# Tuning an antibody Fv against thioredoxin

The target is bacterial thioredoxin: MSDKIANLTNDTFKSTISSATPTLVDFWAPWCGPCKAIAPILEELATELDGKVKITKVNVDDNDAISAEYGIRAIPTMLLFKGGQLVEQFVGMQPKASLKEKLLAKI

The starting Fv, numbered sequentially along each chain: VH: EVQLVQSGGDLVQPGGSLRLSCAVSGFTISDASMTWVRQAPGRGLEWVSLIYRGGFIYYADSVKGRFTISRDNSKNTLYLQMNSLRVEDTAVYYCARLDGDESLSTMLDYWGQGTLVTVSS VL: DIQMTQSPSALSASVGDRVTITCQASQDVILGVNWYQQKPGKAPKLLIYDTDKLQTGVPSRFSGGGSGTDFTFTISSLQPEDIATYYCHQDDFDPMTFGQGTKVELK

Every structure and every effect of a mutation described here is computed rather than measured.

## The CDR-H2, CDR-H3 and CDR-L3 loops

Q: What do heavy F56G and light D91E do to the starting design, our first reference?

A: Predicted affinity falls sharply. Heavy F56 in CDR-H2 lies against target W31, V60 and I72 through I75, while light D91 in CDR-L3 only grazes target G33 and P34. The mutant cannot be placed reliably. Stripping the ring from that largely hydrophobic patch is the likelier cause, though the mutations are not tested separately.

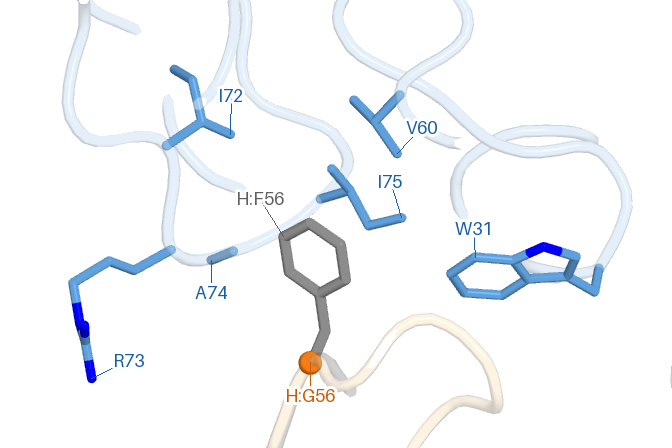
Heavy F56G overlaid on the reference pose, with the old side chain gray, the new residue orange and target W31, V60 and I72 through I75 blue. Dashes in these pictures mark polar contacts in a single prediction; some don't hold up in repeat predictions, and the text doesn't count them.

Q: How does heavy S105Y fare in CDR-H3?

A: The modelled interface deteriorates. The serine just brushes target K36, and with tyrosine there is no dependable binding pose. A bulky ring may be hard to accommodate in this part of the loop.

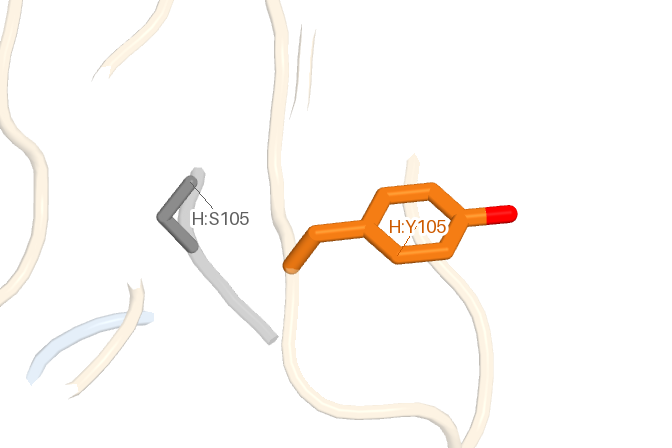
Heavy S105Y, with no target residue near enough to draw.

Q: What about heavy R53K, G100K and L104F together?

A: Predicted binding is weaker. Heavy R53 in CDR-H2 rests against target W31. In CDR-H3, heavy G100 skims target P30 and K36, and heavy L104 also skims that lysine. The mutant's placement is uncertain, so repulsion between heavy K100 and target K36 is only one possible explanation.

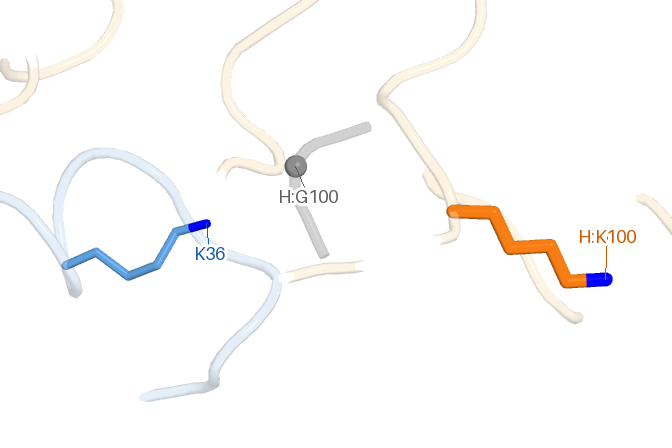
Heavy G100K overlaid on the reference pose beside target K36.

Q: What happens with light D92A in CDR-L3?

A: Predicted affinity rises, and this mutant becomes the reference. The aspartate sits against target A37, whereas alanine lightly meets target G33, P34 and A37. Elsewhere, heavy R53 gains a salt bridge to target D61 and heavy T106 settles against target G33, while light I30 loses contact with target P40. Removing a charge beside this nonpolar surface may let the Fv seat more comfortably.

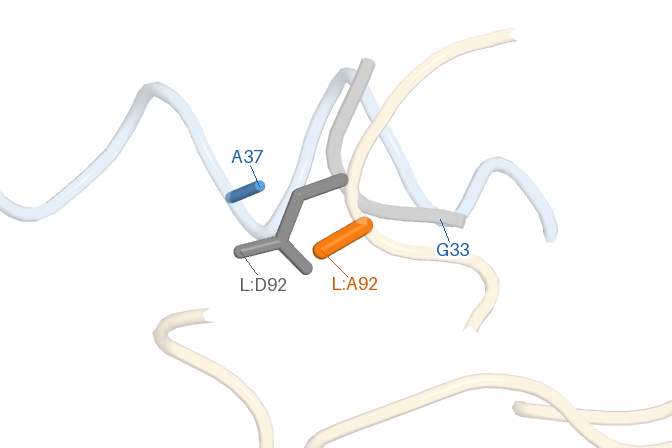
Light D92A with target G33 and A37.

## Around target W31 and K36

Q: With light A92 in place, what do heavy R53K and S103F do?

A: They weaken predicted binding. Heavy R53 lies against target W31 and pairs with D61, but lysine scarcely reaches either. Heavy S103 has a backbone hydrogen bond to target K36, while phenylalanine finds no lasting contact.

The neighbours rearrange too. The backbone bond from heavy G100 to target K36 passes to heavy D101, and heavy E102 picks up target W28 and K57. Heavy F56 leaves target W31, and heavy T106 leaves target G33. The new contacts apparently fail to make up for the old.

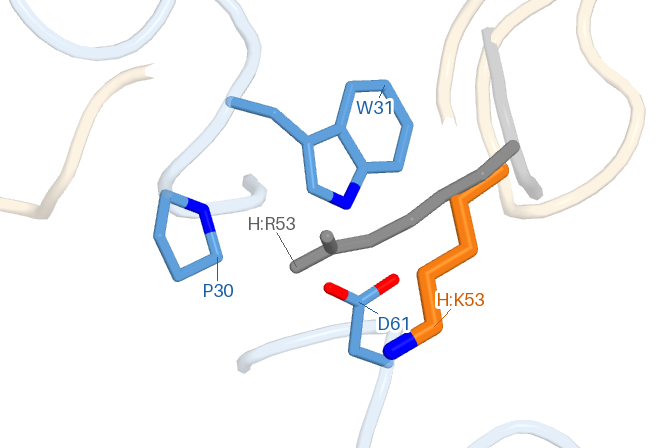
Heavy R53K with target P30, W31 and D61.

Q: What follows from heavy R53D, heavy S105T and light L31R?

A: The modelled interface deteriorates badly. In the reference, heavy R53 pairs with target D61, the backbone of heavy S105 bonds to target K36, and light L31 in CDR-L1 leans on target K36 and A37. No trustworthy pose emerges, but the new aspartate and arginine could each face a like charge.

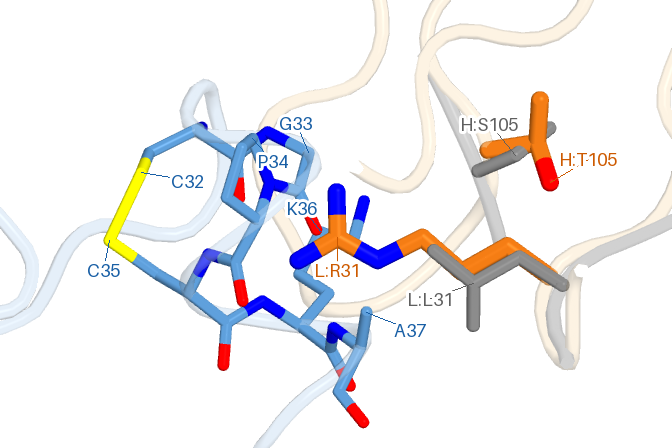
Light L31R and heavy S105T overlaid on the reference pose along target C32 through A37.

Q: How does CDR-H2 respond to heavy Y52H, R53W and F56I?

A: Predicted affinity drops steeply. All three original residues touch target W31, with heavy Y52 also meeting target C32. The mutant has no reliable placement, plausibly because it reshapes the surface around that tryptophan and removes the charge that pairs with target D61.

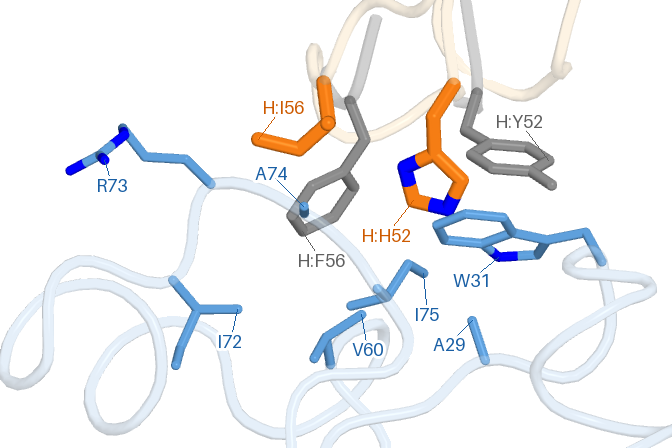
Heavy F56I and Y52H overlaid on the reference pose near target W31, V60 and I72 through I75.

## Around target I75, M93 and P34

Q: What is the effect of heavy Y58R, heavy L104F and light F93L?

A: Predicted binding is far weaker. Heavy Y58 in CDR-H2 rests on target A74 and hydrogen bonds to the backbone of target I75. Light F93 in CDR-L3 lies against target M93, and heavy L104 only grazes target K36. The mutant's pose is unresolved, but losing both aromatic contacts is a reasonable suspect.

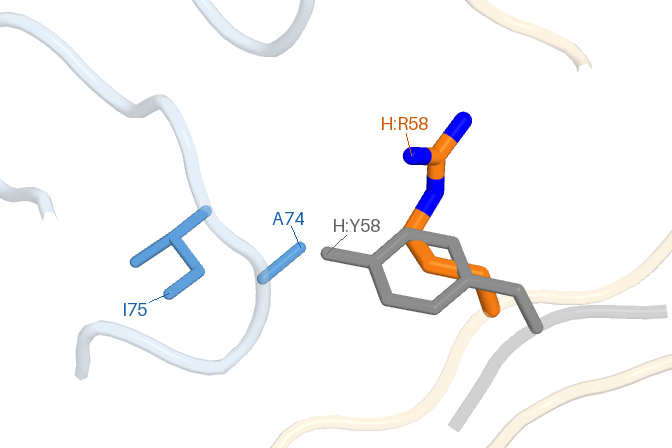
Heavy Y58R with target A74 and I75.

Q: And heavy L104R combined with light D94P?

A: The modelled interface improves, so both mutations join the reference. Heavy R104 makes a backbone hydrogen bond to target K36, which the leucine only brushes. Light P94 keeps the aspartate's contact with target P34 and adds M93. Proline may suit these nonpolar partners and stiffen CDR-L3, although either mutation could supply the gain.

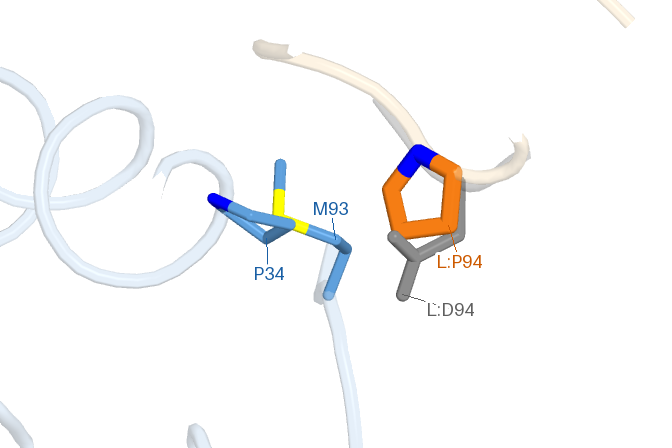
Light D94P with target P34 and M93.

Q: What if light A92D and P94D restore both aspartates, alongside light P95A?

A: Predicted affinity falls. Light D92 sits against target A37, replacing the alanine's faint contacts with target G33, P34, A37 and M93. Light D94 keeps target M93 but loses P34, and light position 95 has no persistent contact either way. The result fits a preference for uncharged residues here, though losing the prolines could also loosen the loop.

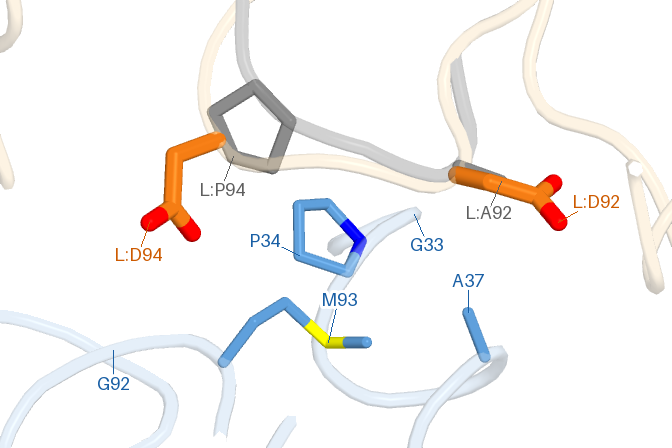
Light A92D and P94D with target G33, P34, A37, G92 and M93.

## The heavy chain loops near target P30, W31 and D61

Q: What does heavy R53D do on its own?

A: Predicted binding becomes much weaker. Aspartate still touches target W31, but the salt bridge to target D61 gives way to two negative charges close together. Heavy R104 also loses its backbone bond to target K36. This single mutation strongly suggests that charge matters at heavy position 53.

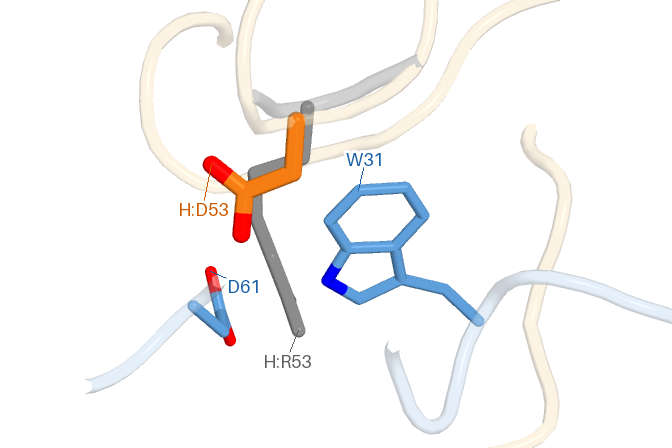
Heavy R53D with target W31 and D61.

Q: How do heavy Y58S and D101L compare with the reference?

A: The modelled interface deteriorates. Serine gives up the tyrosine's hold on target A74 and I75, and the bond from heavy R104 to target K36 disappears. In CDR-H3, leucine fits more closely against target P30 and W31 than the aspartate does, but seemingly not enough to compensate.

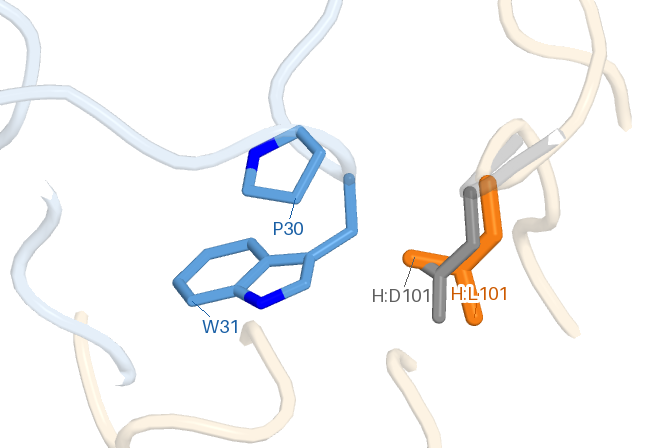
Heavy D101L with target P30 and W31.

Q: What comes of heavy G55D in CDR-H2?

A: Predicted affinity is essentially unchanged, and the reference stays. Neither residue engages the target consistently, which may explain the tolerance. Heavy R104 again loses its backbone bond to target K36, suggesting that this bond contributes little.

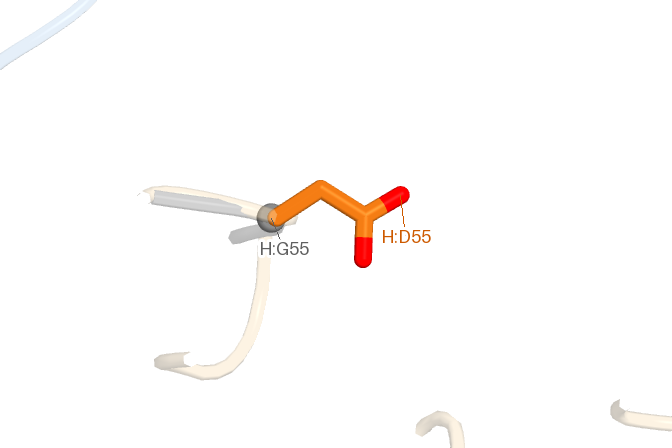
Heavy G55D, with no target residue within drawing range.

Q: What about heavy Y52G with heavy G100S?

A: Predicted affinity plunges. The tyrosine lies against target W31 and C32, whereas glycine retains only a glancing contact with W31. Heavy position 100 trades its backbone bond to target K36 for contact with target P30 and W31, including a hydrogen bond to the latter's backbone.

Heavy S33 and L50 move against target W31, heavy R53 shifts from there toward target D61, and light L31 loses target G33 and A37. The pair appears to unsettle both chains.

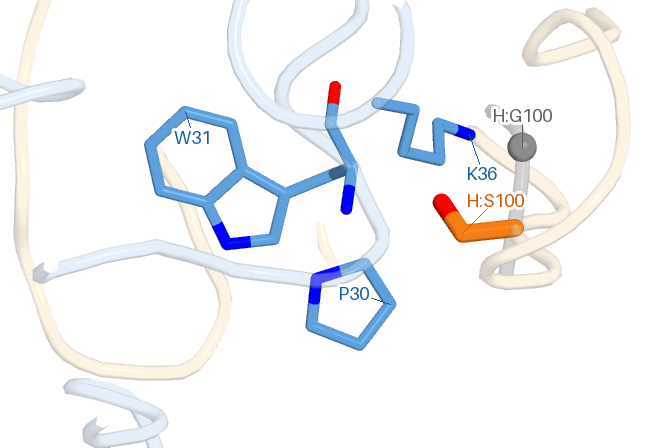
Heavy G100S with target P30, W31 and K36.

Q: What do heavy D31K, D101S and M107Y do together?

A: Predicted binding is stronger, and all three carry forward into the reference. Heavy positions 31 in CDR-H1 and 107 in CDR-H3 have no stable target contact before or after. Heavy S101 skims target P30 and W31 much as the aspartate does, and heavy R104 loses its bond to target K36. These contacts do not explain the gain.

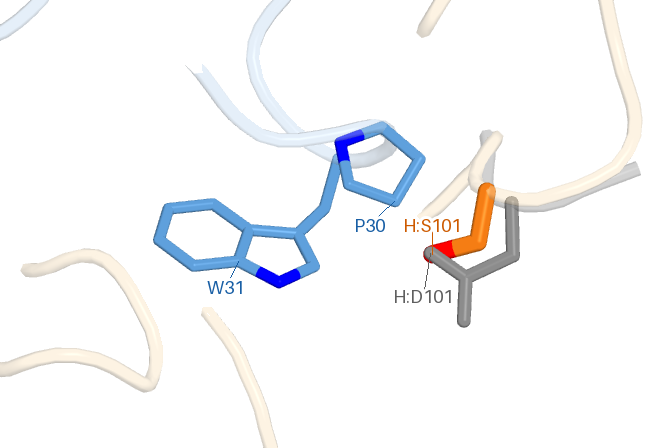
Heavy D101S with target P30 and W31.

## The CDR-H2 tyrosines

Q: What is the result of heavy Y58L alone?

A: Predicted affinity declines. Leucine keeps neither the contact with target A74 nor the hydrogen bond to the backbone of target I75. Hydrophobicity alone seems insufficient, and the site probably needs tyrosine's reach and hydroxyl group.

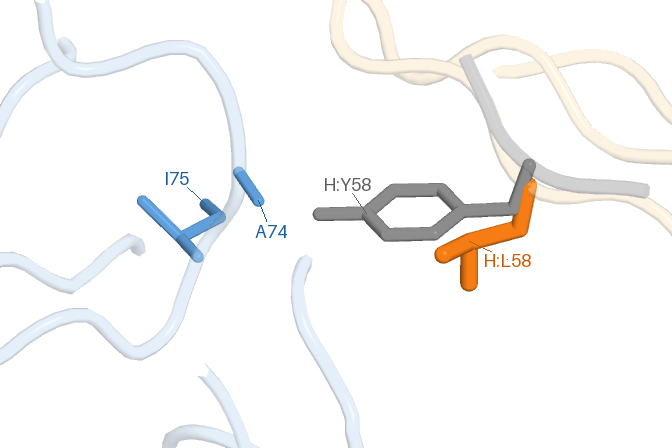
Heavy Y58L with target A74 and I75.

Q: How do heavy Y52L and light P94G fare?

A: The modelled interface deteriorates severely. In the reference, heavy Y52 meets target W31 and C32, and light P94 meets target P34 and M93. The mutant cannot be positioned with confidence. Losing the flat aromatic ring, making CDR-L3 more flexible, or both could be responsible.

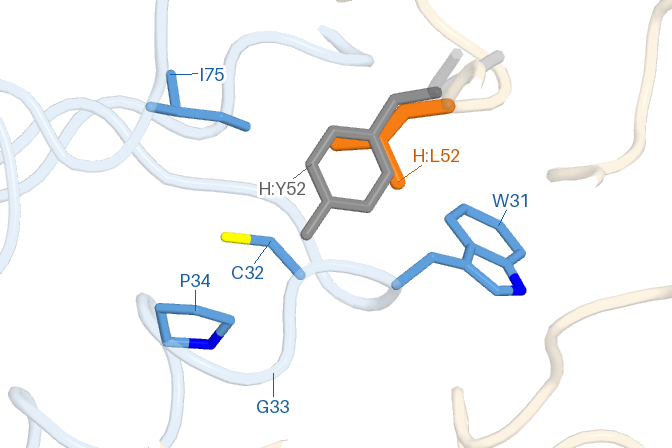
Heavy Y52L with target W31 through P34 and I75.

Q: What happens with heavy Y58I and T106M?

A: Predicted binding weakens greatly. Isoleucine, like serine and leucine before it, fails to hold target A74 and I75. In CDR-H3, methionine lies against target W31 in place of the threonine's contact with target G33. The fall exceeds that for heavy Y58L, but either mutation could account for the difference.

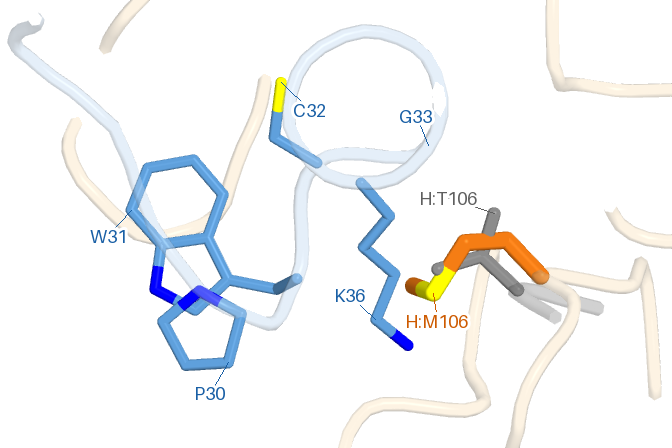
Heavy T106M with target P30 through G33 and K36.

## The whole interface

The best design carries heavy D31K, D101S, L104R and M107Y with light D92A and P94. Its interface is confidently modelled, and its predicted binding is far stronger than that of the starting Fv.

Its sequence: VH: EVQLVQSGGDLVQPGGSLRLSCAVSGFTISKASMTWVRQAPGRGLEWVSLIYRGGFIYYADSVKGRFTISRDNSKNTLYLQMNSLRVEDTAVYYCARLDGSESRSTYLDYWGQGTLVTVSS VL: DIQMTQSPSALSASVGDRVTITCQASQDVILGVNWYQQKPGKAPKLLIYDTDKLQTGVPSRFSGGGSGTDFTFTISSLQPEDIATYYCHQDAFPPMTFGQGTKVELK

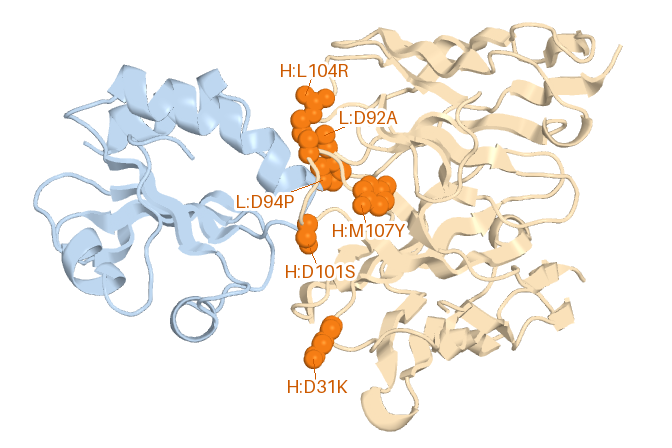
The final complex, with the target pale blue, the binder pale orange and side chains that differ from the start as orange spheres.

The predictions favor an aromatic CDR-H2: heavy Y52 against target W31 and C32, heavy F56 across the patch around target V60 and I72, and heavy Y58 bonded to the backbone of target I75. Heavy position 53 does best as arginine, which can both lie against target W31 and pair with D61.

In CDR-H3, they favor keeping heavy G100 and S103, whose backbones bond to target K36, and heavy T106 against target G33. On the light chain, nonpolar L31, A92, F93 and P94 suit the surface formed by target G33, P34, A37 and M93. Several of these preferences rest on combined mutations and remain tentative.

The changes to avoid, on these predictions, are replacing the CDR-H2 aromatics with small or aliphatic residues, placing an acid opposite target D61, putting a bulky ring at heavy position 105, and returning aspartates to light positions 92 and 94.